# Shaping a nanobody against HG443_002630

The target is the nucleoid-associated protein HG443_002630 from Candidatus Saccharibacteria.

Target sequence: MAGFKDQMAMMQKLRKAQKELANELVEVEAGDGAVVIQFSGELKVVDVKIDPELIDLDNKAQLEGWIKSAIRDGLKAAQEVATEKMKPLMGGLGGMMGM

Starting nanobody: QVQLVETGGGLVQPGGSLRLSCTASGFTVSDYYMRWVRQAPGKGLEWLSGITRNRGVPTYADSVKGRFTISRDNAKNTLYLQMNSLQPDDTAVYFCAAGSNGDVVFLNSPRGFDYWGQGTQVTVSS

Co-folded model of the target and the binder:
């Protein structure tokens, strides 16, 4: 009797938490502002800004390095935010979802 | 003795303007990613705008782009937020915050706030 109601309540909490993850933001800069990327807690890219005055097209490897590190560091930080947001649910979810 | 002090909040009519100030002591604002966040009653923290270390490149949330302008006066160690075209939905407590002096900043999670102030109330009456 209580199992179905408990599952429905937990799914509502999960939907709410995932909706809130879209509002959790991380920003990464590389090259002292040359590349700025924002990510959400959903692990989506929210915005990318490149300052053309700071880019040296004769040094493409530098730009590629800045982009690579910004994506790597940004995804890692966004995952940390997602984990923190989901943490209050882990105690209630662990037995049911294997977390 | 690190401190951030927000001022400039108050009551305004819809369409009005306010300028918030945030004065820092105990650290240099240009060494940190400085930002403005707000919290409406019963809601989480919403990131509004930030300004990068050193060169001071501004970034804005879509919800305030074109209406709000962040700026920094390094000589006064002060951050500003000029808010124009205010609407009732802008009613909140506004905080300035300093994040990590690294390249990755948690914009609206408390884990990313090394320092923040007491907040200043902005009320836009309908």
């Amino acid at each position: 009797m209580a199992g179905f109601k408990d599952q429905m309540a937990m799914m509502q909490k999960l939907r709410k938490a995932q909706k809130e993850l879209a509002n959790e933001l991380v920003e990464v800069e590389a090259g002292d502002g040359a590349v700025v990327i924002q990510f959400s807690g959903e692990l989506k890219v929210v915005d990318v800004k490149i300052d053309p005055e700071l880019i040296d097209l004769d040094n493409k490897a530098q730009l590629e390095g800045w982009i690579k590190s910004a994506i790597r560091d940004g995804l890692k930080a966004a995952q940390e935010v997602a984990t923190e947001k989901m943490k209050p649910l882990m105690g209630g979810l662990g037995g049911m979802m294997g977390m | 003795q690190v401190q951030l002090v927000e001022t400039g909040g108050g009551l305004v009519q819809p369409g009005g303007s306010l300028r918030l100030s945030c004065t820092a002591s105990g650290f240099t604002v240009s060494d940190y990613y400085m930002r403005w966040v707000r919290q409406a009653p019963g809601k989480g923290l919403e990131w509004l705008s930030g300004i990068t270390r050193n060169r001071g490149v501004p970034t804005y949330a879509d919800s305030v782009k074109g209406r709000f302008t962040i700026s920094r006066d390094n000589a006064k160690n002060t951050l500003y937020l000029q808010m124009n075209s205010l609407q009732p939905d802008d009613t909140a407590v506004y905080f300035c915050a300093a994040g990590s002096n690294g390249d990755v900043v948690f914009l609206n999670s408390p884990r990313g706030f090394d320092y923040w102030g007491q907040g200043t109330q902005v009320t836009v009456s309908s």

All structures and effects on binding described here are computed predictions, not measurements.

## CDR3 at the acidic helix, CDR2 at the target loop

The first round changes binder arginine 111 to valine (numbering is sequential along each chain), which is predicted to reduce affinity. Arg111, in CDR3, forms salt bridges with Glu80 and Glu84 on a target helix. Valine has neither the charge nor the reach to replace them, and the variant cannot be placed reliably on the target. The starting design remains the incumbent, the best so far.

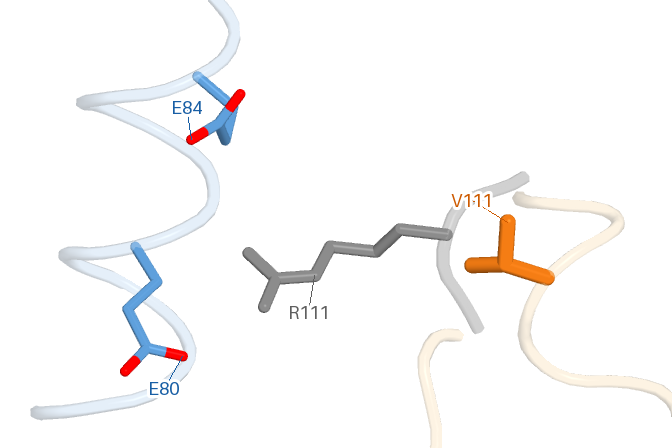
Arginine 111 to valine beside target Glu80 and Glu84, with the old side chain gray, the new one orange and target residues blue. Each close-up shows one of several predicted models, with close polar atoms joined by dashes; some don't hold up in repeat predictions, and the text doesn't count them.

Consider arginine 55 to leucine with asparagine 108 to arginine. Relative to the incumbent, predicted affinity is lowered. In CDR2, Arg55 pairs with target Asp32, hydrogen-bonds to its backbone and rests against target Leu54. In CDR3, Asn108 hydrogen-bonds to the target backbone at Asn23 and Leu25. The variant has no clear binding geometry, and either change could be responsible.

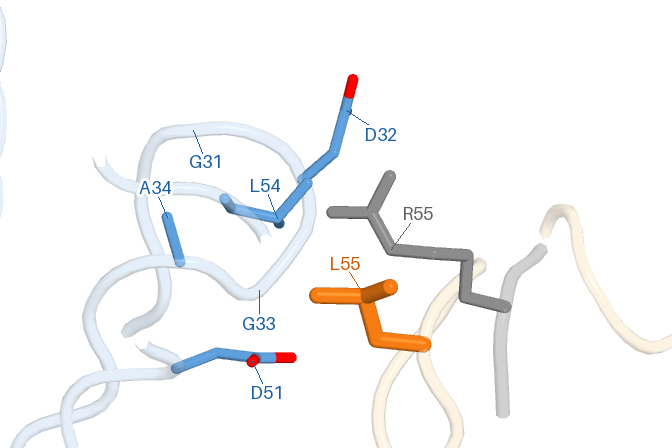
Arginine 55 to leucine near target Asp32, Asp51 and Leu54.

If binder arginine 111 changes to tyrosine, engagement is expected to be impaired. Tyrosine is longer than valine and can donate a hydrogen bond, yet no dependable complex emerges. Both replacements are neutral, which suggests that the target's helical glutamates favor a positive partner.

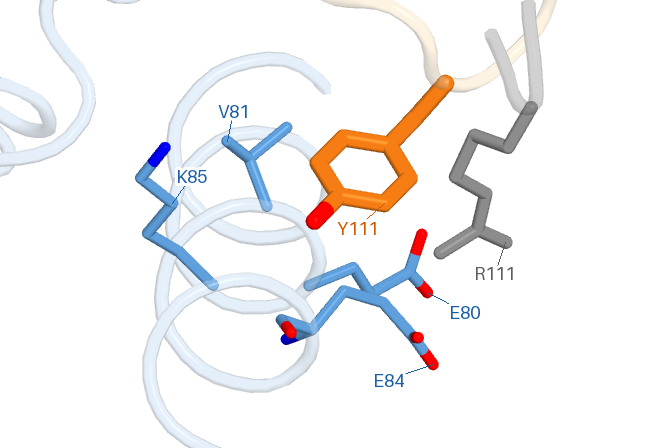
Arginine 111 to tyrosine beside target Glu80, Val81, Glu84 and Lys85.

For threonine 52 to tyrosine together with arginine 111 to tyrosine, the model expects binding to fall. Thr52 in CDR2 lies against target Glu29, where a large ring might crowd the interface. However, the variant's placement is uncertain, and losing Arg111 is already unfavorable by itself.

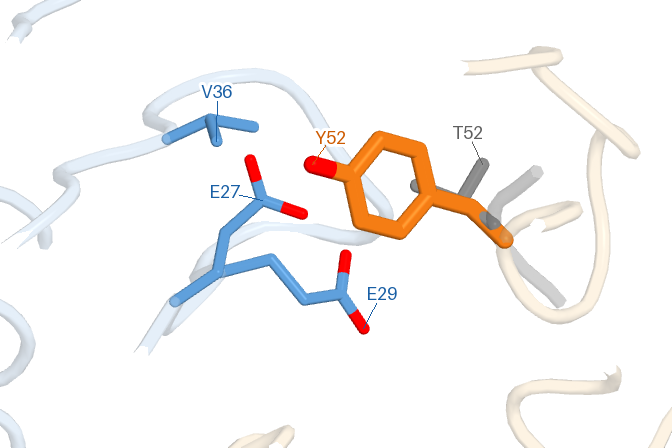
Threonine 52 to tyrosine near target Glu27, Glu29 and Val36.

Changing arginine 55 to asparagine and leucine 107 to aspartate is predicted to reduce affinity. Leu107 in CDR3 pairs its backbone with target Leu25 and nestles against Leu25, Val26, Glu27 and Gln38. No trustworthy structure results. Plausibly, aspartate sacrifices that packing and brings negative charge near Glu27, while asparagine cannot keep the salt bridge to target Asp32.

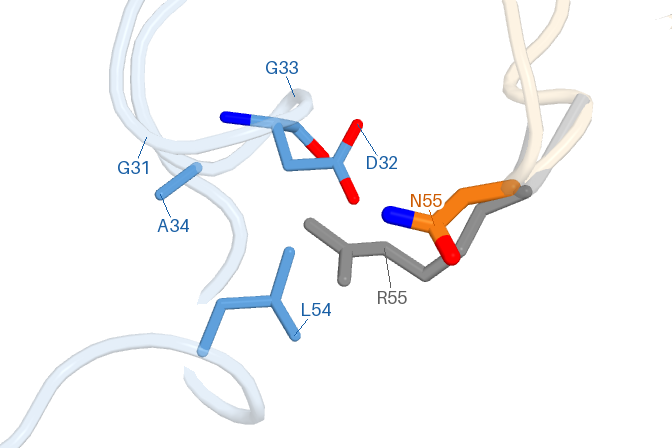
Arginine 55 to asparagine near target Asp32 and Leu54, with the variant laid onto the earlier design's pose.

## Around target Glu27, Glu29 and Asp32

Consider next tyrosine 33 to phenylalanine, valine 57 to isoleucine and aspartate 103 to serine. Predicted affinity is raised, and this variant becomes the incumbent. In CDR3, Ser103 keeps the backbone hydrogen bond to target Glu29 while removing a negative charge beside it. In CDR2, the larger Ile57 reaches target Asp51, whereas valine has no steady partner.

In CDR1, Phe33 gives up tyrosine's hydrogen bond to target Glu27 and leans on Glu29. Glu27 also loses its hydrogen bond to binder Thr59 but gains a salt bridge with binder Arg35. Better charge matching and packing may both contribute, though this round cannot separate them.

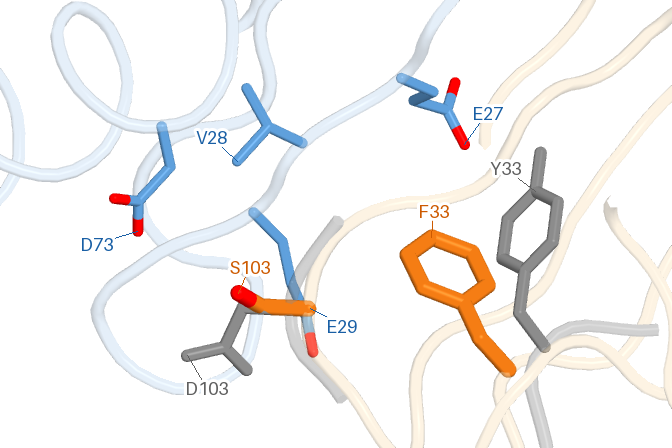
Aspartate 103 to serine and tyrosine 33 to phenylalanine, with target Glu27, Val28, Glu29 and Asp73.

If arginine 53 and asparagine 54, both in CDR2, change to histidine, modelled engagement is enhanced, and the pair is carried forward. His53 trades arginine's salt bridge with target Glu29 for packing against Asp32. Where Asn54 only grazes Asp32, His54 settles against it and target Leu54. Binder Phe33 extends to target Glu27 and Val36, although Ser103 loses its hold on Glu29. The compact rings seem to suit the target loop well enough to outweigh these losses.

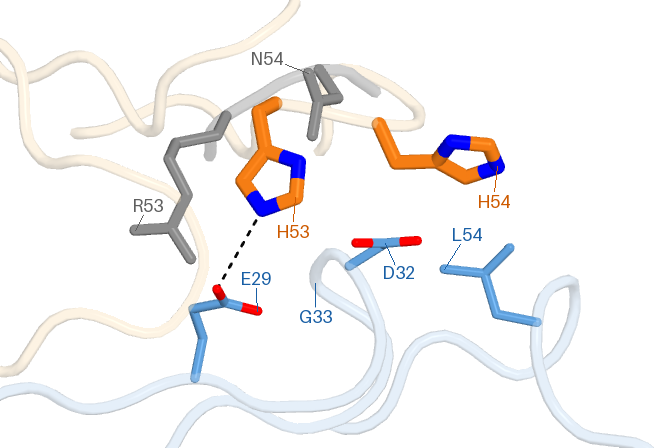
Arginine 53 and asparagine 54 to histidine, with target Glu29, Asp32, Gly33 and Leu54.

For phenylalanine 33 to tyrosine, histidine 53 to arginine and isoleucine 57 to valine, the model expects binding to fall sharply. These reversions restore the salt bridge from Arg53 to target Glu29, but surrender their packing against target Val36, Asp32 and Asp51. Binder Arg35 also parts from target Glu27. The recovered ion pair appears to be poor compensation.

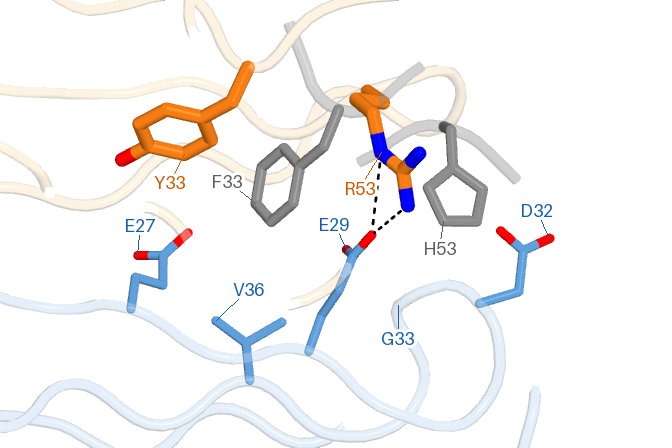
Phenylalanine 33 to tyrosine and histidine 53 to arginine, with target Glu27, Glu29, Asp32 and Val36.

Changing only histidine 53 to arginine is predicted to reduce affinity greatly. The ring that rests on target Asp32 is gone, and no convincing complex forms. This round isolates position 53: in the incumbent's setting, fit seems to matter more than positive charge, even among acidic neighbors.

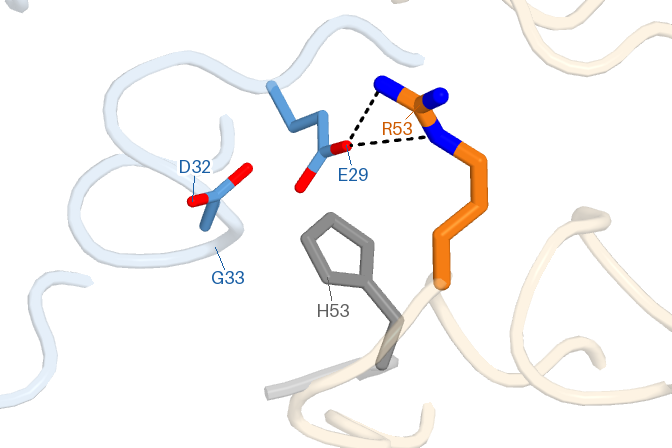
Histidine 53 to arginine near target Glu29, Asp32 and Gly33.

Consider arginine 55 to lysine with threonine 59 to asparagine, both in CDR2. Predicted affinity is about the same, so the incumbent stays. Arg55 by now pairs with target Asp51, and lysine pairs with Glu53 instead. Asn59 keeps threonine's contact with target Lys49 and adds a hydrogen bond to Asp47. This region appears to accept alternative polar arrangements.

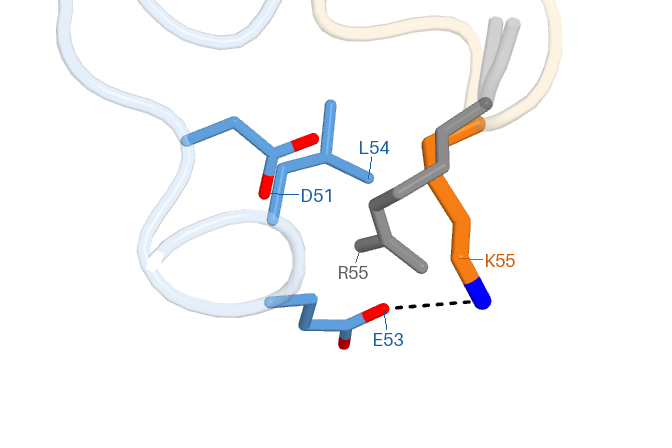
Arginine 55 to lysine beside target Asp51, Glu53 and Leu54.

If binder phenylalanine 33 changes to arginine, engagement is expected to suffer. Arg33 forms salt bridges with target Glu27 and Glu29, but the ring's contact with Val36 disappears. Binder Arg35 loses its own bridge to Glu27, and His53 leaves target Asp32. The new charge may partly displace an existing interaction while costing nonpolar packing.

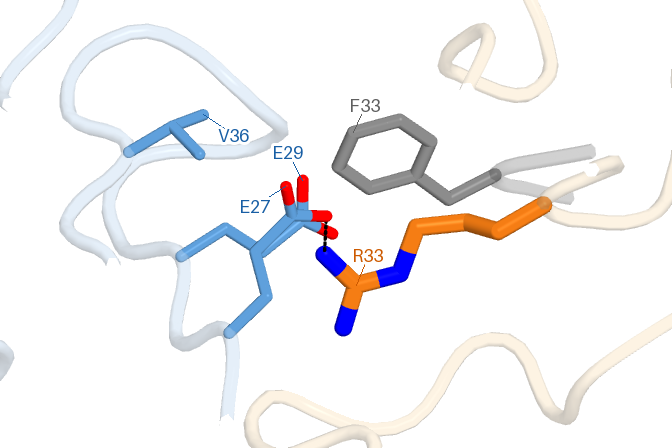
Phenylalanine 33 to arginine among target Glu27, Glu29 and Val36.

## CDR3 along the target strand

For valine 104 to alanine, leucine 107 to glutamine and asparagine 108 to threonine, the model expects binding to fall steeply. In the incumbent, Val104 meets target Val28, Leu107 covers Leu25 and Glu27, and Asn108 only brushes Asn23 and Leu25. Lost hydrophobic contact is a reasonable explanation, although the variant gives no reliable structure to confirm it.

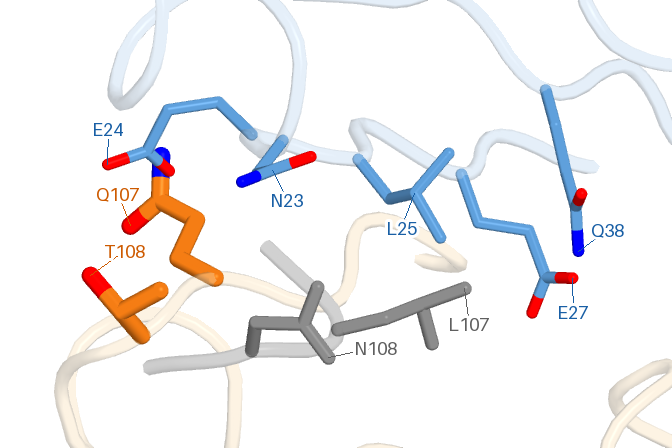
Leucine 107 to glutamine and asparagine 108 to threonine near target Asn23, Leu25 and Glu27, with the variant laid onto the earlier design's pose.

Changing phenylalanine 106 to valine and leucine 107 to histidine is predicted to weaken binding greatly. Binder Phe106 spans a nonpolar patch formed by Val26 on the target strand and Ala77 and Val81 on the helix. Valine may be too short to cover it, and histidine too polar to stand in for leucine. The variant's position on the target is unresolved.

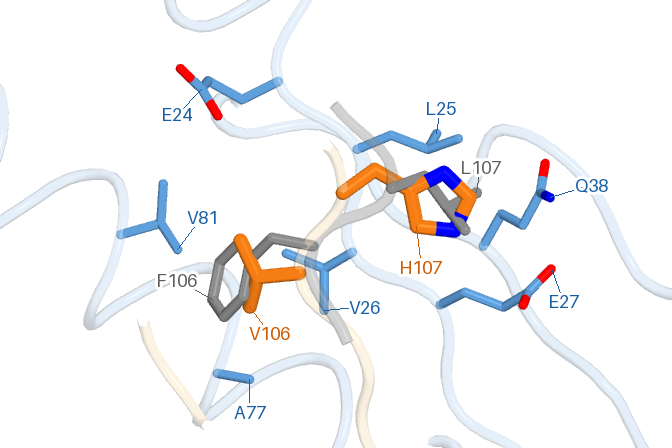
Phenylalanine 106 to valine and leucine 107 to histidine, with target Leu25, Val26, Ala77 and Val81.

Consider asparagine 101 to arginine, also in CDR3. Predicted affinity is lowered. Asn101 hydrogen-bonds to target Asp32, whereas arginine merely skims Glu29 and Asp32. A short, well-placed polar group apparently serves better than a long cation that finds no firm partner.

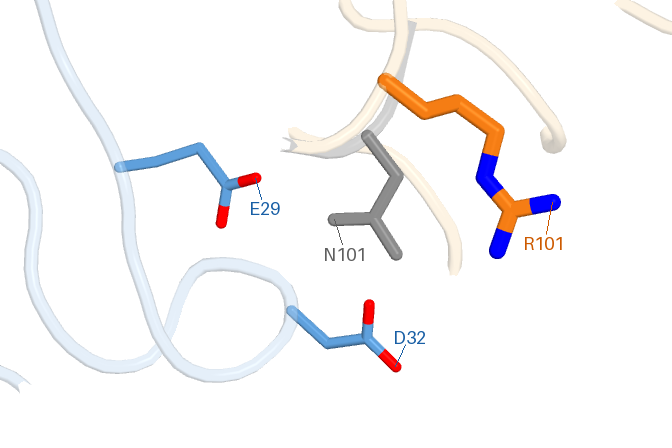
Asparagine 101 to arginine near target Glu29 and Asp32.

If the binder changes histidine 53 to tyrosine, phenylalanine 106 to tryptophan and leucine 107 to asparagine, modelled engagement is severely impaired. Larger rings might fit poorly at target Asp32 and the nonpolar patch, while asparagine offers target Leu25 little hydrophobic surface. With combined changes and no credible complex, the cause cannot be assigned.

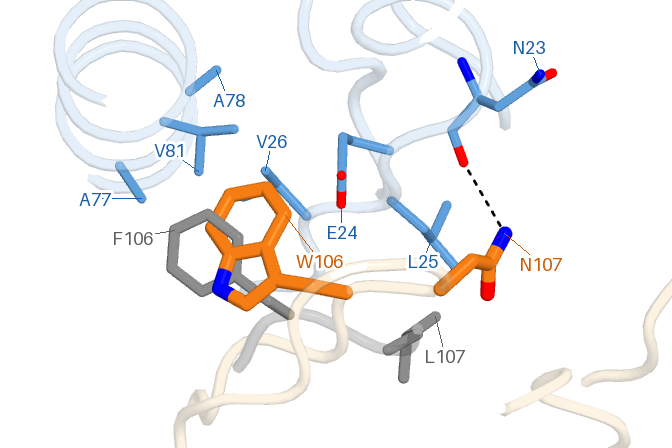
Phenylalanine 106 to tryptophan and leucine 107 to asparagine, with target Leu25, Val26, Ala77 and Val81.

## The flank of CDR2

For proline 58 to isoleucine, the model expects binding to rise, and the change is kept. Neither residue makes steady contact with the target. Neighboring Ile57, however, gains packing against target Val36, Lys49 and Ile50, while binder Arg55 loses its salt bridge to Asp51 and its contact with Glu53. Removing proline's backbone constraint may let the loop settle differently.

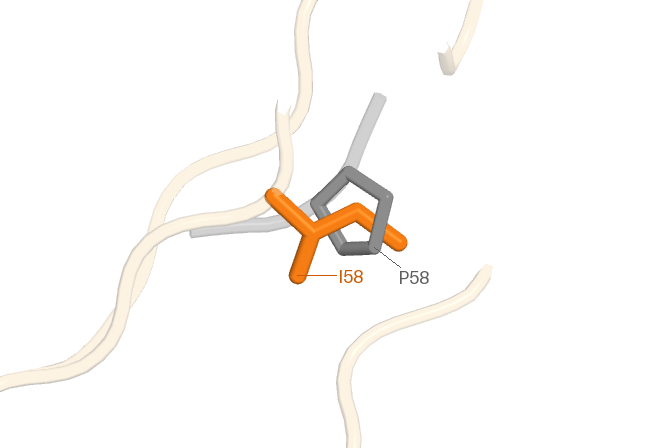
Proline 58 to isoleucine, with no target residue close enough to be drawn.

## What the target asks of a binder

The best design overall carries Phe33, His53, His54, Ile57, Ile58 and Ser103. It is predicted to bind far better than the start, with moderate confidence in the modelled interface.

Final nanobody: QVQLVETGGGLVQPGGSLRLSCTASGFTVSDYFMRWVRQAPGKGLEWLSGITHHRGIITYADSVKGRFTISRDNAKNTLYLQMNSLQPDDTAVYFCAAGSNGSVVFLNSPRGFDYWGQGTQVTVSS

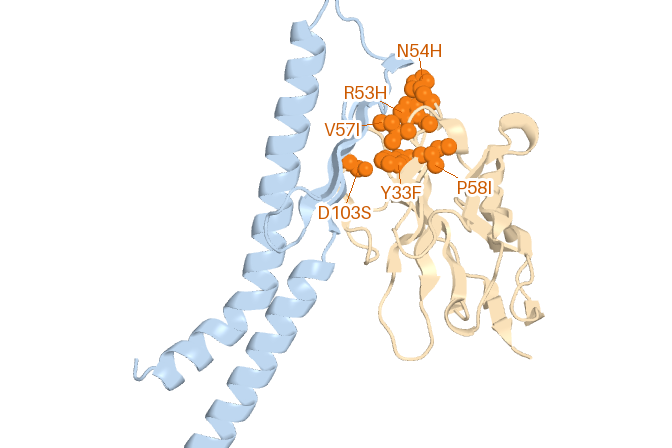
The final complex, with the target pale blue, the binder pale orange and side chains that differ from the start as orange spheres.

The predictions favor a CDR3 whose backbone pairs with the target strand through Val105 and Leu107, with hydrophobic side chains at 104, 106 and 107, although those positions are varied only in combination. They also favor arginine at 111 facing target Glu80 and Glu84, and a short hydrogen-bonding residue at 101.

Elsewhere, the preferred binder sets Phe33 and Ile57 against target Val36, pairs Arg35 with target Glu27, and places histidines at 53 and 54 beside target Asp32. It has a neutral residue at 103 and isoleucine rather than proline at 58.

The predictions discourage neutralizing binder position 111, making 107 polar, or adding arginine simply because the surface is acidic. At binder positions 33, 53 and 101, arginine is expected to bind less well than a side chain that fits its surroundings.